Mutational analysis of a minibinder against a Gilvimarinus DUF5329 domain-containing protein

The target was a DUF5329 domain-containing protein from Gilvimarinus.

Target sequence: MLRKISVYFFSLFISIAACAASDEEEIQYLIDFVAESGVTFIRNGSEHSAREAAEHLQMKYNRASRYAKDAEGFIDNLASKSSITRRPYQVVLADGTMLNASDWLYSALRQYRAQADSEAAP

Starting binder sequence: PSLAERRRRRRKNARDYRRAHRDYLRRMRRAYREARRAGLSPGEIAAVLLAVKDQYKAQVVLMKSEAEQEAREQ

Predicted complex (target, then binder):
Amino acid sequence: MLRKISVYFFSLFISIAACAASDEEEIQYLIDFVAESGVTFIRNGSEHSAREAAEHLQMKYNRASRYAKDAEGFIDNLASKSSITRRPYQVVLADGTMLNASDWLYSALRQYRAQADSEAAP
Amino acid sequence: PSLAERRRRRRKNARDYRRAHRDYLRRMRRAYREARRAGLSPGEIAAVLLAVKDQYKAQVVLMKSEAEQEAREQ
């Protein structure tokens, strides 16, 4: 009788959220940003509402998410131009300004990241 | 949609797929040449070419989905 075997406690450190989760959060932000923007989306010469544009981008992401592993990949590979015609997507803002959708989405991404950085600062 | 409109759309889709395939073959040839010039190993060259092929497969999936969505928007 006598010998107790000590059970070693292994501390399980829960890892901080993986980069993949952060990447998907940025991509979903961009799709939601489009949906709520109120812009007119120009695709292959046709006008679409902002919500229709977001549905289009969601469809492309659902079909080909492996080619959009981060927000930049999503913009460059899925949200910049038609896969059929290779014509750039464009947006018309409320003031009538026309932009390539890619430039507009990169601007939104920069603003999102800047806000996230300011919220994380001490 | 009319029968004539469906036939026109099918012919357009076929042309678009043939163009995508020709572009894919061009990208494969260019990627091979550039990988050889860069001195990549045979395994590295194979990986580069697989990535080009995978991009083409994704393009074809997206072309089909986009064409189907456009047809519904008619």
């Amino acid at each position: 009788m006598l010998r107790k075997i000590s059970v070693y406690f292994f501390s399980l450190f829960i890892s901080i959220a993986a980069c993949a989760a952060s990447d998907e959060e940025e991509i979903q932000y961009l799709i939601d940003f489009v949906a709520e923007s109120g812009v007119t989306f120009i695709r292959n010469g046709s006008e679409h509402s902002a919500r229709e544009a977001a549905e289009h981008l969601q469809m492309k992401y659902n079909r080909a998410s492996r080619y959009a592993k981060d927000a930049e990949g999503f913009i460059d590979n899925l949200a910049s131009k038609s896969s059929i015609t290779r014509r750039p997507y464009q947006v018309v803002l409320a003031d009538g300004t026309m932009l390539n959708a890619s430039d507009w989405l990169y601007s939104a991404l920069r603003q999102y990241r800047a806000q996230a950085d300011s919220e994380a600062a001490p | 949609p009319s029968l004539a409109e469906r036939r026109r759309r099918r012919r357009k889709n076929a042309r678009d797929y043939r163009r995508a395939h020709r572009d894919y073959l061009r990208r494969m040839r260019r990627a091979y040449r550039e990988a050889r010039r860069a001195g990549l190993s045979p395994g590295e060259i194979a990986a580069v070419l697989l990535a080009v092929k995978d991009q083409y497969k994704a393009q074809v999936v997206l072309m089909k989905s986009e064409a189907e969505q456009e047809a519904r928007e008619q």

All structures were predicted, and the binding outcomes were computed from their interfaces rather than measured.

(1) The L62E mutation, in helix 2 of the binder, was predicted to be strongly deleterious relative to the starting design. L62 had rested against target K60, A64 and L78, whereas the variant could not be placed reliably on the target. The cost of burying a carboxylate against a largely nonpolar patch probably outweighed any attraction to target K60. The starting design remained the current lead.

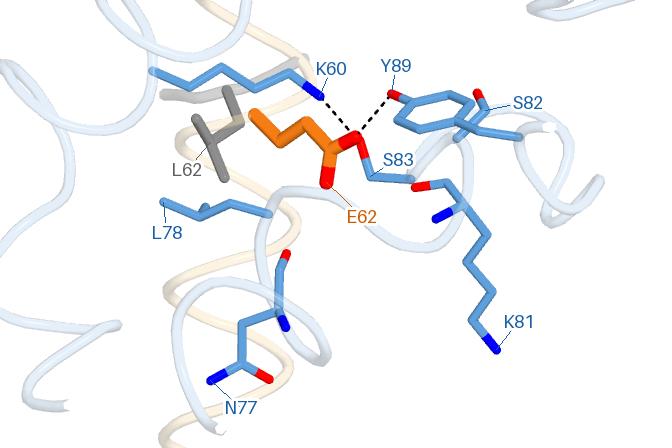
Binder mutation L62E near target K60, L78 and S83, with the old side chain in gray, the new one in orange and target residues in blue. Only one of the repeated predictions is pictured each time, with dashes for its possible hydrogen bonds; only those that persist from model to model count as bonds in the text.

(2) E73Q, near the binder's C-terminus in helix 2, was predicted to be beneficial. The salt bridge to target R43 became a hydrogen bond from the neutral amide. Elsewhere, binder Q55 gained a hydrogen bond to the target D76 backbone, and binder K57 and Q59 settled against target Y67 and S83, respectively. Other contacts lapsed, including that of binder D16 with target I84. The advantage may therefore have come from adjustments across the interface. This variant became the current lead.

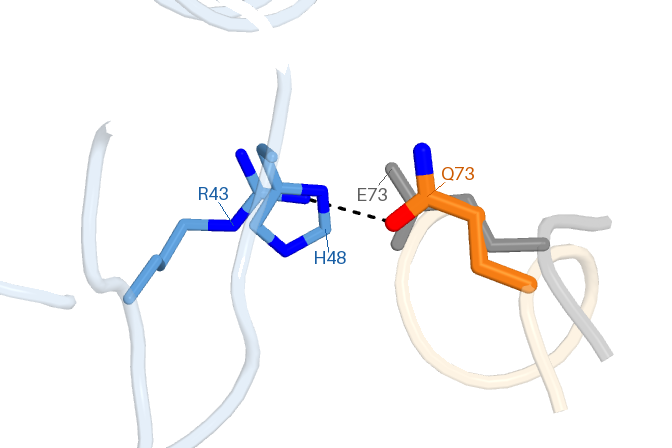
Binder mutation E73Q with target R43 and H48.

(3) Combining A58K, E66K and A67I in helix 2 produced a large predicted loss, and the variant was discarded. No dependable binding mode emerged. In the current lead, A58 touched target Y67 and A67 only grazed target I84, while E66 formed a salt bridge with target K60 and hydrogen-bonded to target S83. Charge reversal beside K60 was a plausible cause, although the mutations were not separated.

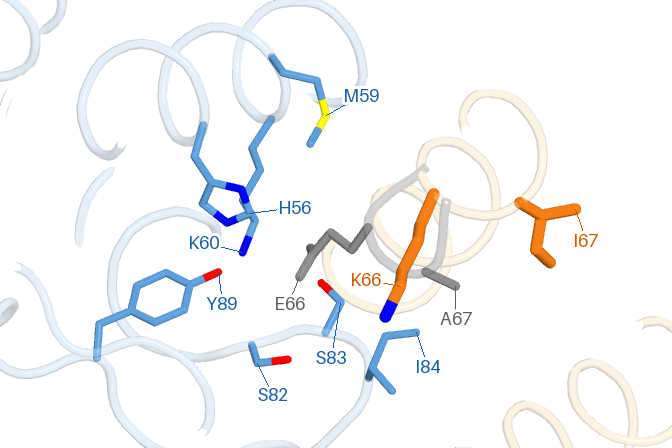
Binder mutations E66K and A67I, overlaid on the earlier pose, with target K60, S82, S83 and I84.

(4) A58M was predicted to destabilize the complex markedly and was not kept. Methionine preserved the contact with target Y67 and reached target N77. However, binder K57 left target Y67, and hydrogen bonds were lost from binder Q55 to target D76 and from binder S65 to target R63. In this background, accommodating the longer side chain may have disturbed its neighbors.

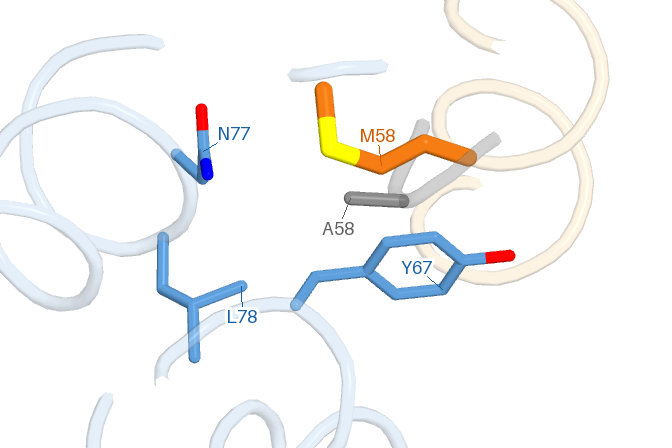
Binder mutation A58M beside target Y67, N77 and L78.

(5) At the adjacent position, Q59R was predicted to be highly damaging, leaving the current lead unchanged. Like glutamine, arginine lay against target S83 and R86 and hydrogen-bonded to the S83 backbone, and it also bonded to the backbone of target I84. Its positive charge sat near R86, however, while binder E66 lost its packing against target H56 and K60, and binder Q55 its bond to target D76. These costs may have exceeded the local gain in this sequence.

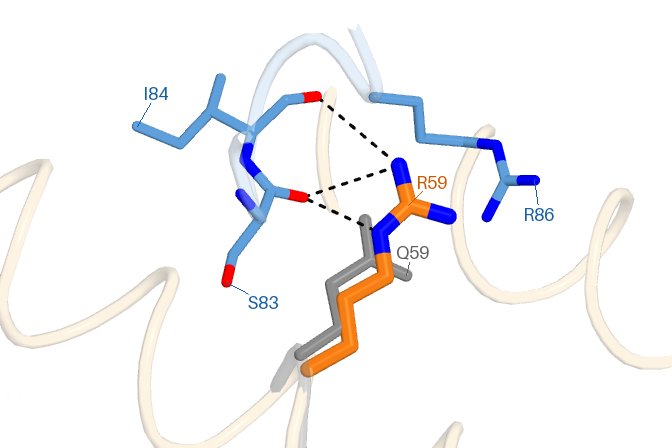
Binder mutation Q59R with target S83, I84 and R86.

(6) A large predicted loss followed L50K, earlier in helix 2, and leucine was retained. Neither side chain made a persistent contact with the target. Even so, binder E66 lost contacts with target H56, K60 and S83, while binder V61 met target R63. Local contacts did not explain the result, although leucine may support the binder's own fold.

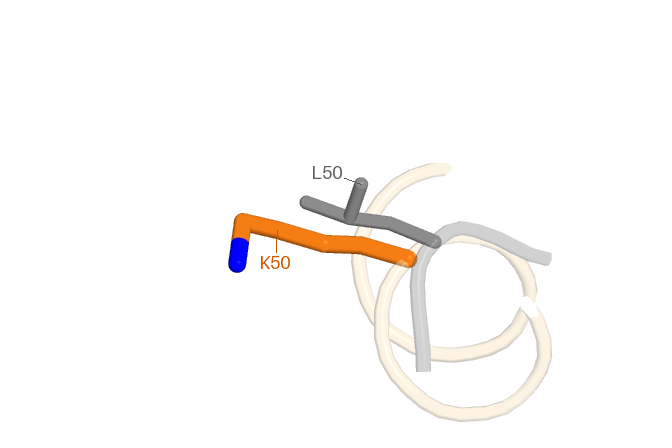
Binder mutation L50K, with no target residue near enough to be drawn.

(7) E70R, toward the end of helix 2, was predicted to be severely deleterious and was dropped. E70 had formed a salt bridge with target R43, and the variant had no well-defined position on the target. Placing one arginine opposite another probably turned attraction into repulsion.

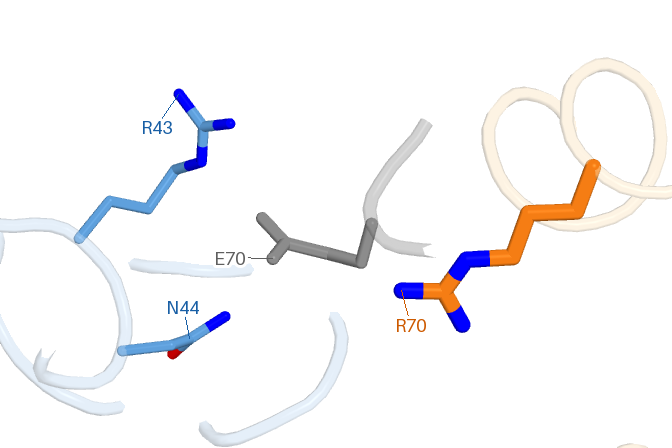
Binder mutation E70R, superimposed on the earlier pose, with target R43 and N44.

(8) The neighboring mutation Q69T was predicted to destabilize the complex substantially and was also dropped. Glutamine had hydrogen-bonded to target H56, whereas threonine merely brushed target M59. Binder E66 lost a hydrogen bond to target S83, and binder E70 its salt bridge with target R43. The short, branched side chain probably lacked the reach needed here.

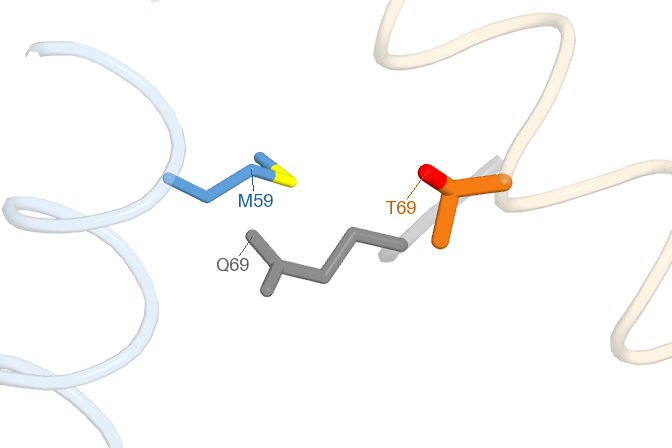
Binder mutation Q69T near target M59, with the old binder overlaid on the new pose.

(9) D54S, in helix 2, gave a large predicted loss and was not adopted. Aspartate had lain against target Y67, and with serine the binding arrangement became uncertain. The smaller, neutral side chain may have been unable to preserve that contact.

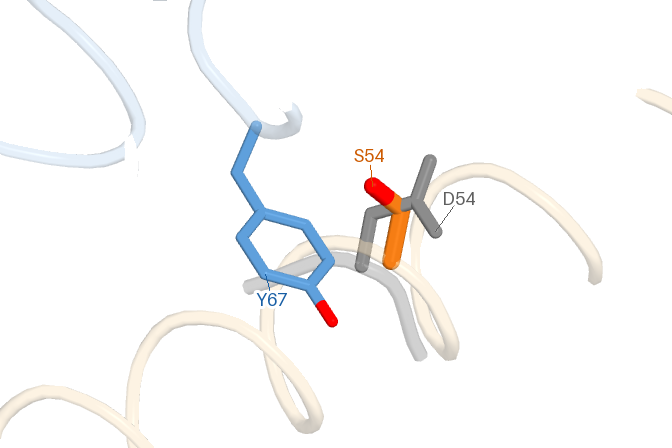
Binder mutation D54S beside target Y67.

(10) At the same position, D54L was predicted to be very damaging, so D54 stayed. Leucine might have suited the aromatic ring of target Y67, yet no reliable complex was obtained. Together with the serine result, this suggested that the charge or shape of aspartate mattered in a way that packing alone did not reveal.

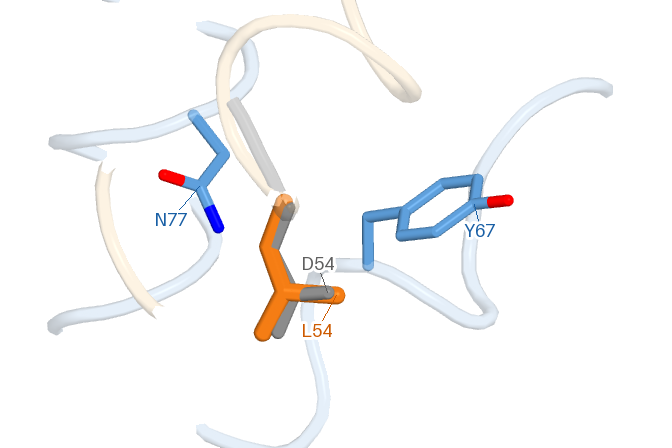
Binder mutation D54L, placed on the earlier pose, with target Y67 and N77.

(11) A58I was predicted to be deleterious, though less so than A58M, and was not retained. Isoleucine kept the contact with target Y67 and added target L78, but the binder shifted. Binder Q55 and Q59 lost their hydrogen bonds to the target backbone, and binder L62 separated from target A64. Branching close to the helix backbone may have crowded this site.

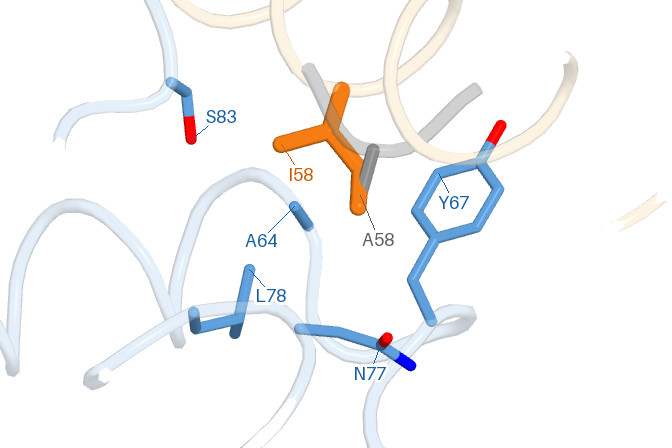
Binder mutation A58I among target A64, Y67, N77 and L78.

(12) Together, L62E, S65R and Q73V were predicted to destabilize the complex greatly, and none was carried forward. The variant could not be positioned with confidence. In the current lead, L62 contacted target K60 and A64, S65 lay against target M59 and hydrogen-bonded to target R63, and Q73 bonded to target R43. L62E had been strongly deleterious alone in the starting design and may have sufficed here, leaving the effects of the other mutations unresolved.

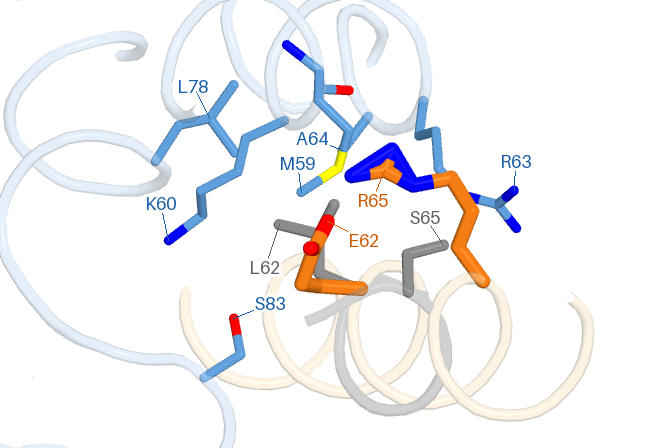
Binder mutations L62E and S65R, overlaid on the earlier pose, with target M59, K60, R63, A64 and L78.

(13) The combination of A58M, Q59R and the reversion Q73E was predicted to be advantageous. M58 contacted target Y67 and N77, and R59 hydrogen-bonded to the backbone of target S83 and I84 while remaining near target R86. E73 restored the salt bridge with target R43. Binder D16, V61 and E66 gained contacts with target I84, Y67 and S82, respectively, although binder Q55, K57 and S65 lost interactions.

A58M and Q59R had each caused a large predicted loss alone, and E73 had previously been less favorable than Q73. Their direct contacts were much as before, so the benefit appeared to depend on the combination and could not be assigned to any one mutation. This variant became the current lead.

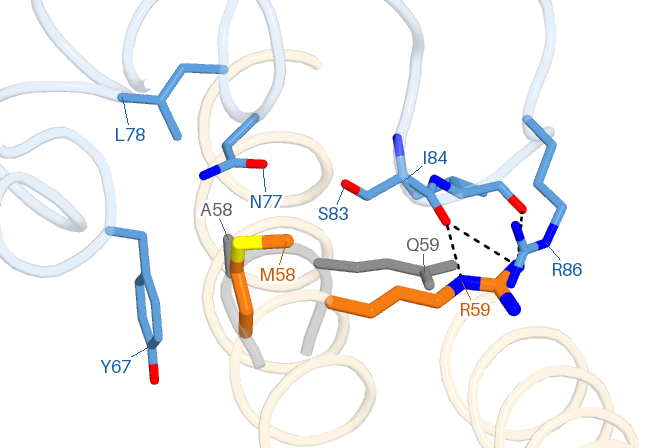
Binder mutations Q59R and A58M with target Y67, N77, S83, I84 and R86.

(14) S65L, in helix 2, was predicted to stabilize the complex. In the current lead, serine touched target R63 but no longer hydrogen-bonded to it. Leucine lay against both target M59 and R63, and binder E66 gained a hydrogen bond to target S83. A larger nonpolar side chain probably better covered the methionine and the aliphatic stem of the arginine. The variant took over as the current lead.

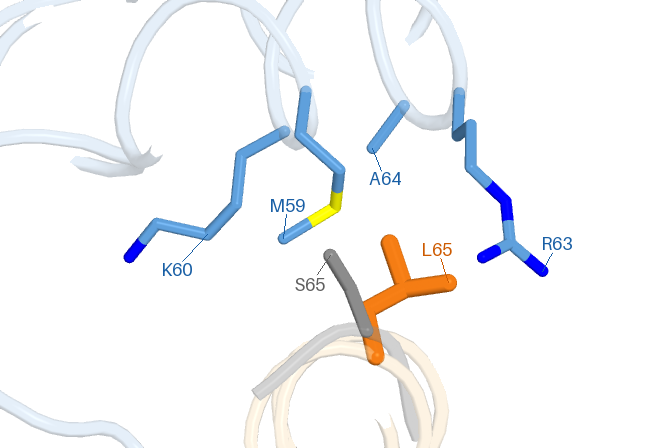
Binder mutation S65L near target M59, K60, R63 and A64.

(15) L62V was predicted to be roughly neutral, and the current lead kept leucine. Valine maintained the contact with target L78 and added target S83. Binder E66 exchanged a hydrogen bond to target S83 for bonds to target Y89 and the I84 backbone, while binder K64 approached the like charge of target R63. Set against L62E, this suggested that nonpolar character mattered more here than exact size.

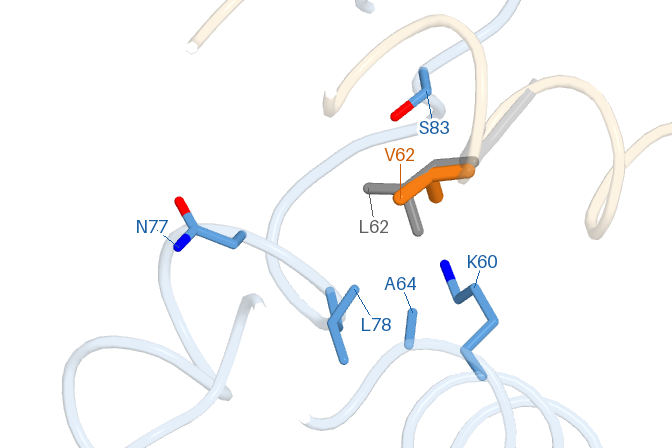
Binder mutation L62V with target K60, A64, L78 and S83.

(16) R19V in helix 1, together with R59D and E66I in helix 2, was predicted to be strongly deleterious and was discarded. No credible binding geometry was found. R19 had only skimmed target I84, but R59 had bonded to the target backbone, and E66 had engaged target K60, S82 and S83. Isoleucine cannot reproduce these polar interactions, and the short aspartate cannot donate hydrogen bonds as arginine does. Either change could have contributed, but neither was isolated.

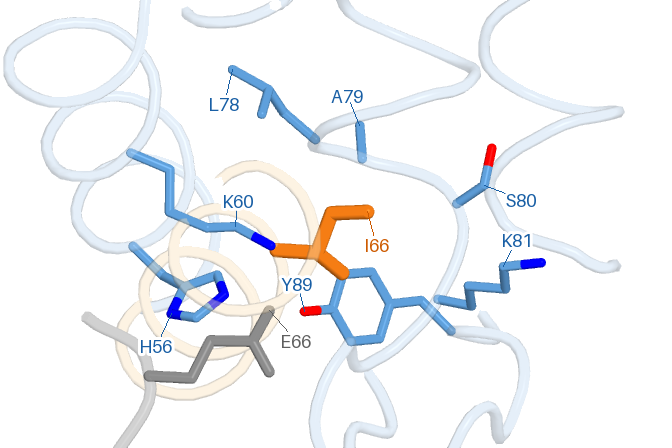
Binder mutation E66I, superimposed on the earlier pose, with target H56, K60, L78 and Y89.

The best design was variant 14, which carried A58M, Q59R and S65L relative to the start. It showed a large predicted gain over the starting design, and its interface was modelled with confidence.

Final binder sequence: PSLAERRRRRRKNARDYRRAHRDYLRRMRRAYREARRAGLSPGEIAAVLLAVKDQYKMRVVLMKLEAEQEAREQ

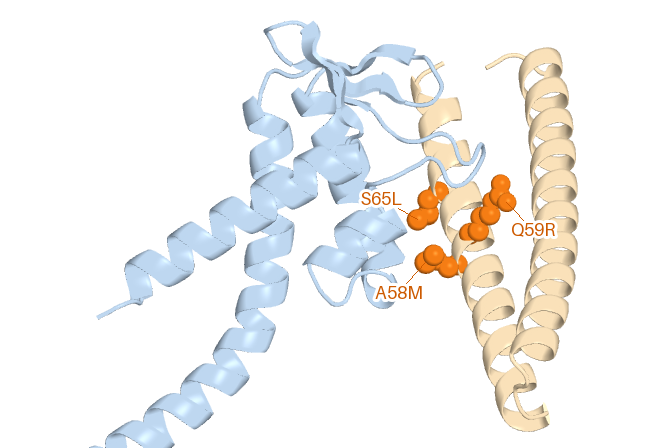
The whole final complex, with the target in pale blue, the binder in pale orange and side chains that differ from the start as orange spheres.

Overall, the predictions favored an interface carried by binder helix 2, with nonpolar side chains at its center. These were leucine or valine at position 62 against target L78, leucine at 65 against target M59 and R63, and the unvaried V61 and M63 against target Y67 and I84, respectively. Polar residues completed the site: glutamate at 66 facing target K60, S82 and S83, glutamine at 69 near target M59, and glutamate at 70 near target R43 and N44. Support for E66 came only from its contacts and from combined mutations. Position 73 engaged target R43 as either glutamine or glutamate. Binder M58 and R59, reaching target N77 and the S83–I84 backbone, were favored only together and alongside E73.

The predictions disfavored glutamate at binder position 62, arginine at 70, threonine at 69, lysine at 50, and serine or leucine in place of D54. They also disfavored enlarging position 58 or 59 alone, where added local contacts came with losses elsewhere along the helix.